Designing a nanobody against HypA

HypA is a bacterial maturation factor that helps deliver nickel to hydrogenases. The site considered here pairs the face of a helix with a neighbouring strand that is rich in glutamate.

Target sequence: MHEVSIAMGLIKMLEDETKKHGASRVTQVNVRIGELSACVPDSLQFAFEVATEGTVAQGAELNIEVVPAKGRCGGCDIEFHVEDAIFLCPQCNQIVSEIISGRELELTNFEAE

Starting nanobody: QVQLVESGGGLVQAGGSLRLSCAASGFRFSTYWMHWYRQAPGKEREWVAAISGGGGSTHYADSVKGRFTISRDNAKNTVYLQMNSLKPEDTAVYYCNVKKLYLDGPSEDYWGQGTQVTVSA

This is the structural model for those sequences.
């Protein structure tokens, strides 16, 4: 997944949403990016700054929340933080298949006028 | 799972007021834009108002601007619609809505069951 493509998709979403609300300028954009996503936050920040030129989002502040990767061990009935993309339960050392969080790639909020 | 439950609808005379509530659960309420829509019998659902996650941005359809006020209480996971100076044309089922916008897939729309508002002449 390319951060430039994500930034262009984000700008299109913002254009569509501001049109629905009758707003003409986006001032702040909040996104959630999971630790397990293919999206690098610093690269997305740069791509967004470039891609917003001439759009409703030009000059908007992009705020990125990095969401921790968490797994759930059904055998131990515990939740744990996934370190370095290693999906082992810290109690039983079984490979965990249930991922609770860490794959997010979401526009959550924006401010517009 | 996302749940939205509207309440506060009823029958009111023209010129009257009602306050609708929407109790939300199953998601990070304070993070997302919340919307009110309405649908009169035989008509398409129409957007009424929207409020940002923190409450700093509010927007209204022209037909309700100056009469309706959207607000939210993030401690109670509740969004409100204060409806003043009600007109018979405001008669509709009012729906609460949250939209989850994904950068890598289709967006998700969640709707409540709605609450009936009837404004008599």
């Amino acid at each position: 997944m390319h951060e430039v493509s994500i930034a262009m998709g984000l700008i299109k979403m913002l254009e569509d949403e501001t049109k629905k609300h009758g707003a003409s300028r986006v001032t702040q954009v909040n996104v959630r990016i999971g630790e397990l996503s293919a999206c690098v936050p610093d690269s997305l920040q740069f791509a967004f700054e470039v891609a917003t030129e001439g759009t409703v989002a030009q000059g908007a502040e992009l705020n990125i929340e990095v969401v921790p990767a968490k797994g759930r061990c059904g055998g131990c009935d515990i939740e744990f933080h996934v370190e370095d993309a290693i999906f082992l339960c810290p109690q039983c050392n079984q490979i965990v298949s249930e991922i609770i969080s860490g794959r997010e790639l979401e526009l959550t909020n924006f401010e517009a006028e | 799972q996302v749940q939205l439950v509207e309440s506060g609808g009823g029958l009111v005379q023209a010129g009257g007021s009602l306050r609708l509530s929407c109790a939300a659960s199953g998601f990070r309420f304070s993070t997302y834009w919340m919307h009110w829509y309405r649908q009169a019998p035989g008509k398409e659902r129409e957007w009424v108002a929207a409020i940002s996650g923190g409450g700093g941005s509010t927007h209204y359809a022209d037909s309700v601007k100056g009469r309706f006020t959207i607000s939210r209480d993030n401690a109670k996971n509740t969004v409100y619609l204060q409806m003043n100076s009600l007109k018979p044309e405001d008669t509709a089922v009012y729906y609460c809505n949250v939209k989850k916008l994904y950068l890598d897939g289709p967006s998700e729309d969640y709707w409540g069951q709605g609450t009936q508002v009837t404004v008599s002449a």

Residues are numbered sequentially along each chain, with no antibody numbering scheme. The nanobody's CDR1 and CDR2 loops lie along the target strand around Glu106 to Glu111, while CDR3 reaches both strand and helix. Every structure and binding change described here is a computational prediction, not an observation. All mutations are in the binder, and each trial is made on the running best, initially the starting nanobody.

If we make Leu101→Met/Leu103→Tyr, do we lose affinity?

Prediction: Yes, affinity falls sharply. These CDR3 leucines lie against the target's Met13 and nearby side chains, and their backbones hydrogen bond to its Leu107 and Leu105. The variant has no reliable pose, so its contacts are unknown. Tyrosine may be too bulky here, but either mutation could be responsible.

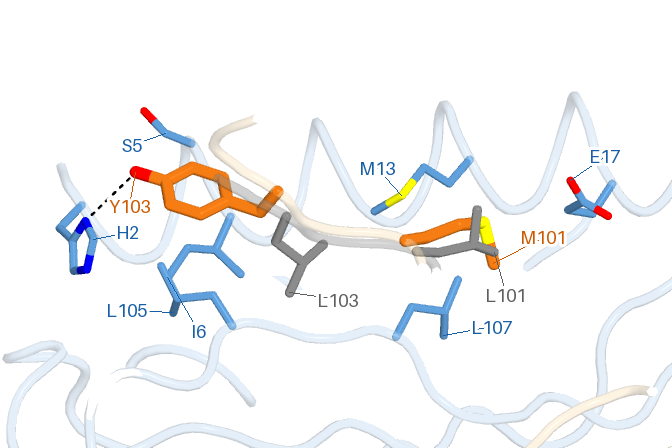
Leu101→Met/Leu103→Tyr near target Ile6, Met13, Leu105 and Leu107, with old side chains in gray, new ones in orange and target residues in blue. Throughout, dashed lines are the polar contacts of just the one model drawn; the description keeps to bonds found in a majority of the models.

What's the binding outcome of Ser57→Leu/Lys99→Asp?

Prediction: A large reduction. Ser57 in CDR2 hydrogen bonds to the target's Glu111, which a leucine side chain cannot do. Lys99 in CDR3 sits near the target's Lys20, so reversing its charge looks helpful on paper, yet the pair yields no dependable complex.

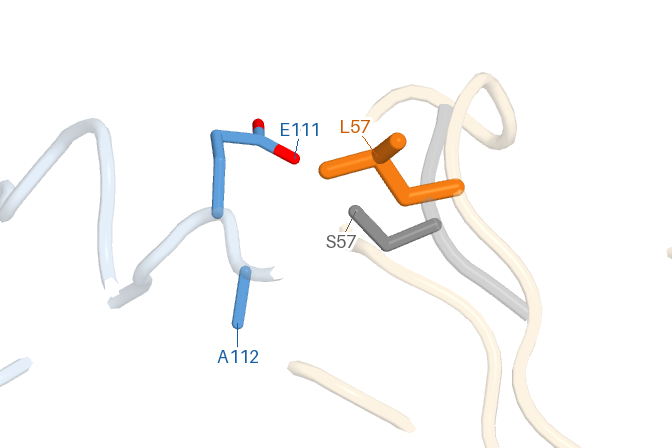
Ser57→Leu beside target Glu111 and Ala112.

Assuming the Trp33→Thr/Leu101→Phe variant were built, would it beat the running best at binding the target?

Prediction: Most likely, yes. Trp33 in CDR1 leans on and hydrogen bonds to the target's Asn109 and Phe110, whereas threonine only grazes them. Phe101 keeps the leucine's contacts. The binder's Thr31 gains a backbone hydrogen bond to Asn109, although its Arg28 stops resting on the target's Arg32. CDR1 may be settling better against the strand, but neither mutation is tested alone. This becomes the running best.

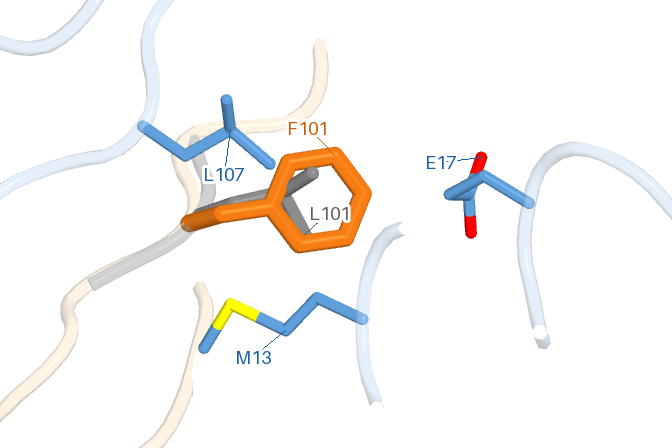
Leu101→Phe with target Met13, Glu17 and Leu107.

Could you kindly advise me whether Tyr32→Lys/Ser52→His weakens or strengthens the grip of this binder on the target?

Prediction: Weakens it greatly. Tyr32 in CDR1 hydrogen bonds to the target's Glu106 and covers Thr108, while lysine hardly reaches the strand. In CDR2, His52 trades serine's bond to Glu111 for packing and a bond to the Phe110 backbone. The binder's Gly55 gains a bond to Glu111, but its Ser57 loses bonds to Glu111 and Ala112. The new contacts apparently cannot replace the old.

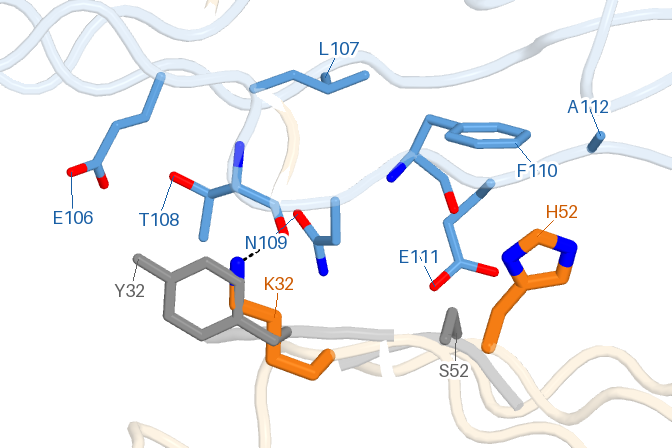
Tyr32→Lys/Ser52→His along the target strand from Glu106 to Ala112.

If we make Thr31→Arg/Tyr32→Phe, do we lose affinity?

Prediction: Yes, a great deal. Thr31 rests on the target's Thr108, and arginine would bring a long, positive side chain near the target's Arg32. Phenylalanine lacks the hydroxyl that tyrosine offers to Glu106. Either could matter, but no trustworthy pose emerges to show which.

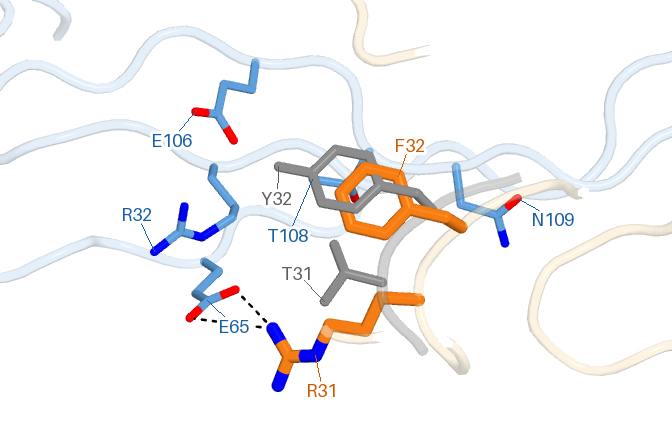
Thr31→Arg/Tyr32→Phe near target Arg32, Glu106 and Thr108.

What's the binding outcome of Thr31→His/Ser57→Leu?

Prediction: A steep reduction, with no well-defined complex. Histidine puts a ring where the compact Thr31 meets the target's Thr108. Ser57 in the running best bonds to both Glu111 and the Ala112 backbone. Both variants with Leu57 fare badly, which suggests that a small polar residue belongs there.

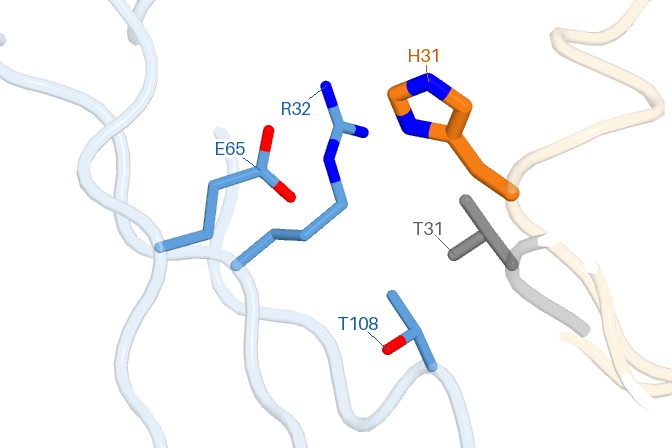
Thr31→His with target Arg32, Glu65 and Thr108.

Assuming the Lys100→Glu/Leu103→Gly variant were built, would it beat the running best at binding the target?

Prediction: Probably not; it would fall far short. Lys100 in CDR3 just brushes the target's Glu106, and glutamate, which would repel that residue, makes no lasting contact. Glycine removes the side chain that nestles among the target's Ile6, Leu10, Met13 and Leu105. The binder adopts a different pose, plausibly for want of that anchor, with Gly103 only skimming the target's Arg103.

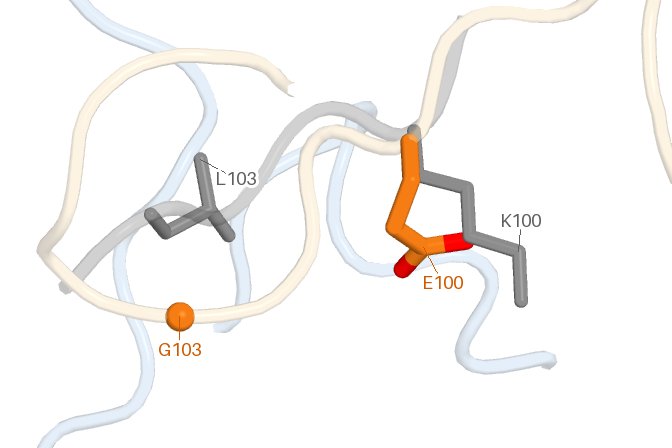
Lys100→Glu/Leu103→Gly with the earlier binder superimposed on the variant's pose and no target residue near enough to draw.

Could you kindly advise me whether Gly56→Lys/Phe101→Leu weakens or strengthens the grip of this binder on the target?

Prediction: Strengthens it. Gly56 in CDR2 scarcely meets the target's Glu111, whereas lysine lies against it, bringing a complementary charge though no salt bridge. The restored Leu101 has the same partners as phenylalanine, and Leu103 loses its packing against Ile6 and Glu106. The contacts only partly explain the gain, which cannot be assigned to one mutation. This is the new running best.

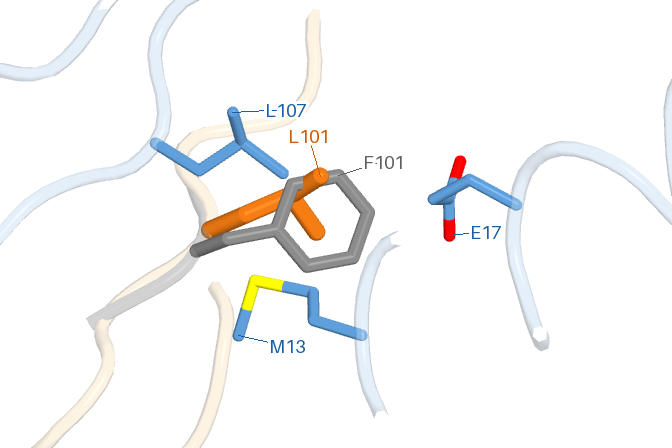
Phe101→Leu with target Met13, Glu17 and Leu107.

If we make Arg28→Asn/Tyr32→Lys, do we lose affinity?

Prediction: Yes, affinity drops heavily. Asparagine gives up the salt bridge from Arg28 in CDR1 to the target's Glu65. Lys32 forms its own salt bridge with Glu106, but loses the tyrosine's packing, and Thr31 lets go of Thr108 and Asn109. The binder's Thr33 and His59 pick up contacts with Asn109 and Ala23, seemingly too little to make up for a loosened CDR1.

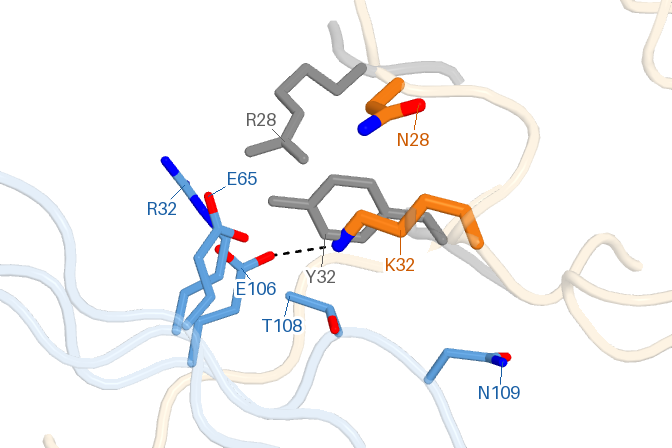
Arg28→Asn/Tyr32→Lys near target Arg32, Glu65, Glu106 and Thr108.

What's the binding outcome of Gly53→Asn/Lys56→Asn?

Prediction: A major reduction. Gly53 in CDR2 makes a backbone hydrogen bond to the target's Asn109, whereas asparagine merely presses against it. Asn56 largely withdraws from Glu111. The binder's Thr31 and Ser57 lose bonds to the strand, and its Ala50 leaves the target's His21, although Leu103 regains Glu106. A side chain at 53 may crowd the turn and shift its neighbours.

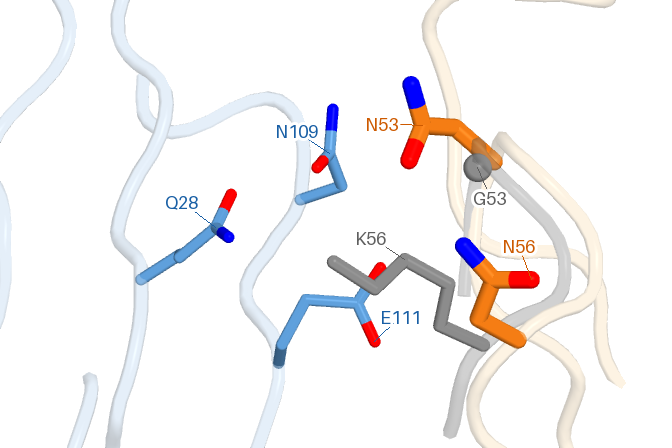
Gly53→Asn/Lys56→Asn with target Gln28, Asn109 and Glu111.

Assuming the Leu103→His/Asp104→His variant were built, would it beat the running best at binding the target?

Prediction: Probably not; it would trail by a wide margin. Leu103 sits among the target's Gly9, Leu10, Met13 and Leu105, and Asp104 beside it touches Leu105. No credible pose is found with the histidines. A polar ring probably suits this greasy patch poorly, in keeping with the results for tyrosine and glycine at 103.

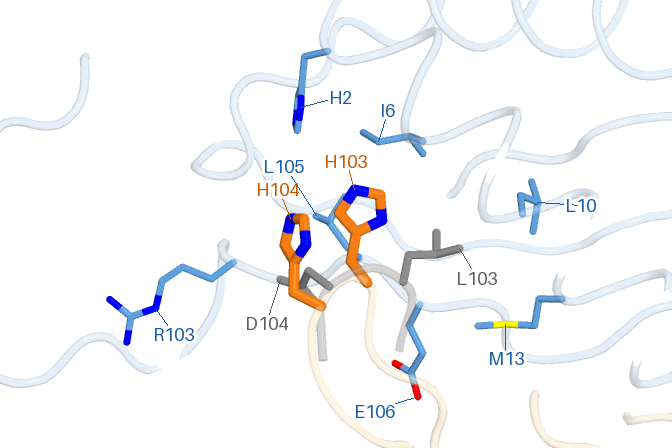
Leu103→His/Asp104→His superimposed on the earlier design's pose, near target Leu10, Met13 and Leu105.

Could you kindly advise me whether Thr33→Phe/Lys56→Gly weakens or strengthens the grip of this binder on the target?

Prediction: Neither, the grip is essentially unchanged. Phenylalanine exchanges Thr33's backbone bond to the target's Thr108 for packing on His21, Asn109 and Phe110. Thr31 loses its backbone bonds, and Gly56 gives up most contact with Glu111. The ring's packing may offset these losses, so position 33 need not be small. The running best keeps Thr33 and Lys56.

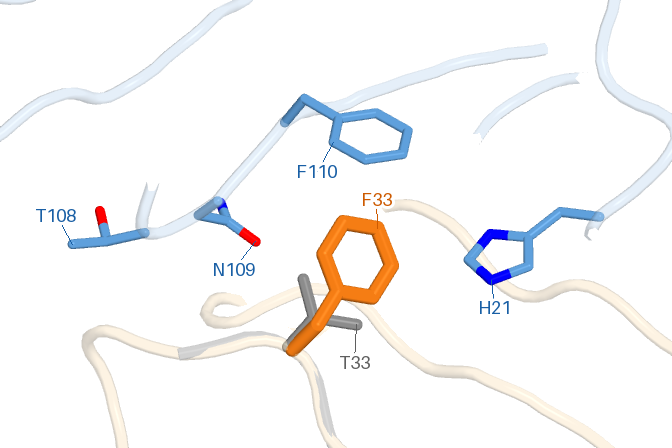
Thr33→Phe with target His21, Thr108, Asn109 and Phe110.

If we make Leu101→Ile/Tyr102→Leu, do we lose affinity?

Prediction: Yes, affinity falls. Ile101 retains the leucine's contacts with the target's Met13, Glu17 and Leu107. Tyr102 in CDR3 lies against Glu106, which Leu102 only brushes, although Leu103 now packs there. Losing the broad ring is the more visible cost, but isoleucine's branching could also contribute.

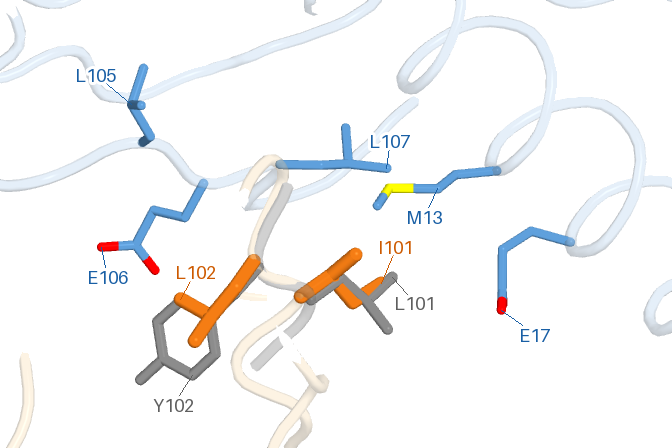
Leu101→Ile/Tyr102→Leu near target Met13, Glu17, Glu106 and Leu107.

What's the binding outcome of Tyr32→Val/Leu101→Arg?

Prediction: A severe reduction. Val32 loses the tyrosine's hold on the target's Glu106, and Thr31 again releases Thr108 and Asn109, though Thr33 gains a bond to Asn109. Arg101 keeps the leucine's contacts and adds a salt bridge to Glu17, but comes close to the target's positive Lys20. Once more, a new salt bridge does not seem to compensate for disrupting CDR1.

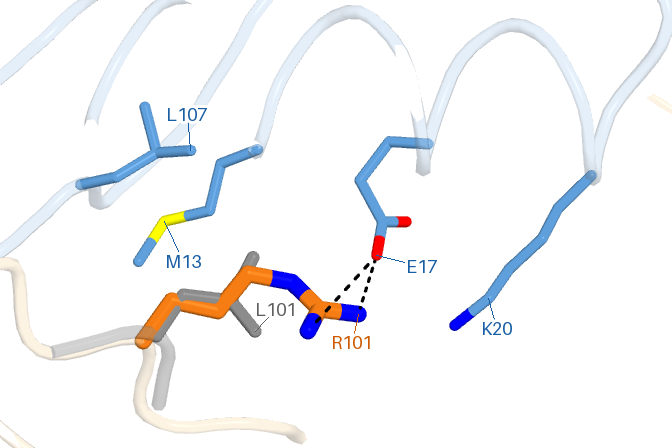
Leu101→Arg with target Met13, Glu17, Lys20 and Leu107.

Assuming the Gly54→Ser/Lys100→Arg variant were built, would it beat the running best at binding the target?

Prediction: Most likely, yes. Both original residues are only marginally in contact. Ser54 in CDR2 now hydrogen bonds to the target's Glu111, and Arg100 lies against Glu106 and forms a salt bridge with it. Each gives a glutamate another partner at no cost in contacts, which probably explains the gain, though their shares are unknown. Both are carried into the running best.

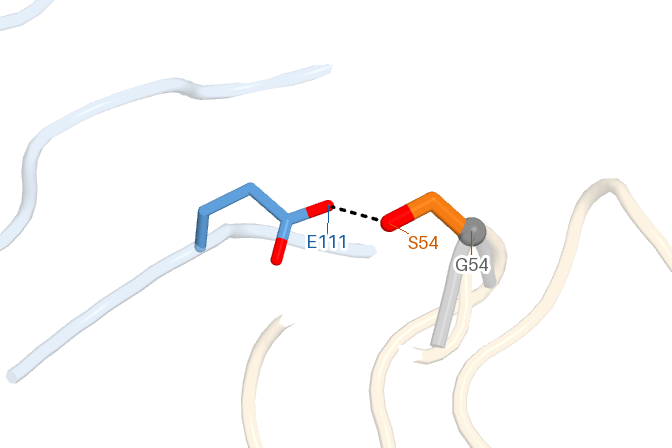
Gly54→Ser beside target Glu111.

Could you kindly advise me whether Thr31→Ala/Ser52→Gly weakens or strengthens the grip of this binder on the target?

Prediction: Weakens it drastically. Alanine trims the side chain that rests on the target's Thr108, and glycine removes the hydroxyl that bonds to Glu111. The variant's placement is too uncertain to interpret, but it may suffer from losing support in two loops at once.

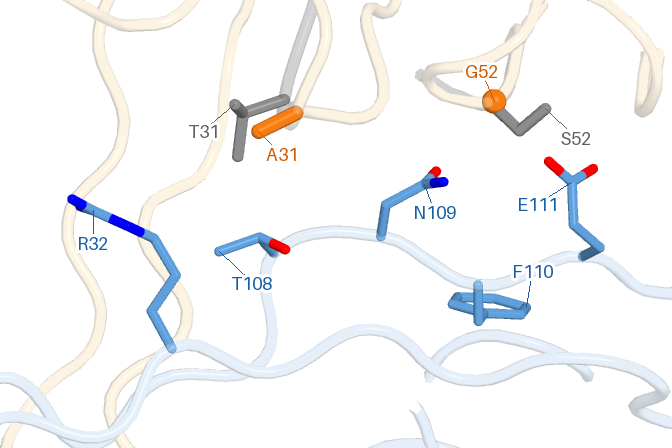
Thr31→Ala/Ser52→Gly near target Thr108, Asn109 and Glu111.

If we make Thr31→Ile/Thr33→Asp, do we lose affinity?

Prediction: No, affinity is kept at about the same level. Isoleucine, branched like threonine, preserves the packing on the target's Thr108 and the backbone bonds to Thr108 and Asn109, suggesting that shape matters more than the hydroxyl. Asp33 swaps its backbone bond to Thr108 for contact with Asn109 and a bond to the Phe110 backbone, while Gly53 loses its bond to Asn109. The running best stays as it is.

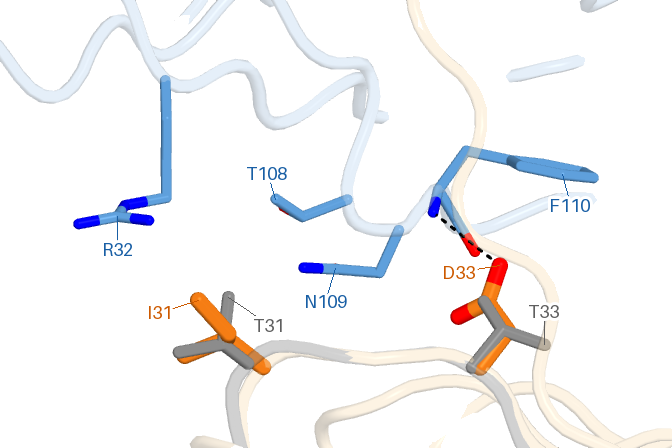
Thr31→Ile/Thr33→Asp with target Arg32, Thr108, Asn109 and Phe110.

The best design overall carries Trp33→Thr/Gly54→Ser/Gly56→Lys/Lys100→Arg. It is predicted to bind far better than the starting nanobody, and its modelled interface is well defined.

Final sequence: QVQLVESGGGLVQAGGSLRLSCAASGFRFSTYTMHWYRQAPGKEREWVAAISGSGKSTHYADSVKGRFTISRDNAKNTVYLQMNSLKPEDTAVYYCNVKRLYLDGPSEDYWGQGTQVTVSA

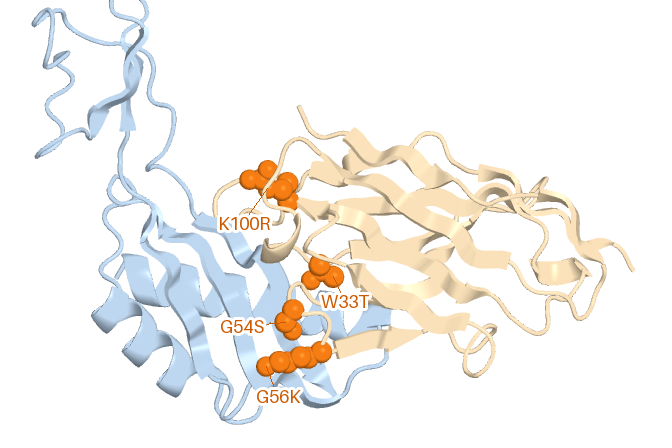
The whole final complex, with the target in pale blue, the binder in pale orange and side chains that differ from the start as orange spheres.

Because the mutations come in pairs, lessons about single positions are inferences. Where the target's helix meets its strand, the predictions favor leucine at binder position 103 and a hydrophobic residue, leucine or phenylalanine, at 101, with their backbones bonded to Leu105 and Leu107. Around the target's Glu106 they favor Tyr32, Tyr102 and Arg100, and at its Glu65 they favor keeping Arg28.

Further along the strand, they favor a compact, branched residue at binder position 31, glycine at 53, and serines at 52, 54 and 57 to hydrogen bond with the target's Glu111. Positions 33 and 56 look more tolerant, and Lys56 is not among the final design's main contacts.

The changes to avoid, on these predictions, are replacing Tyr32 or Leu103, removing the hydroxyls at 52 or 57, crowding the CDR2 turn, and buying a salt bridge at the expense of packing and backbone hydrogen bonds along the target's strand.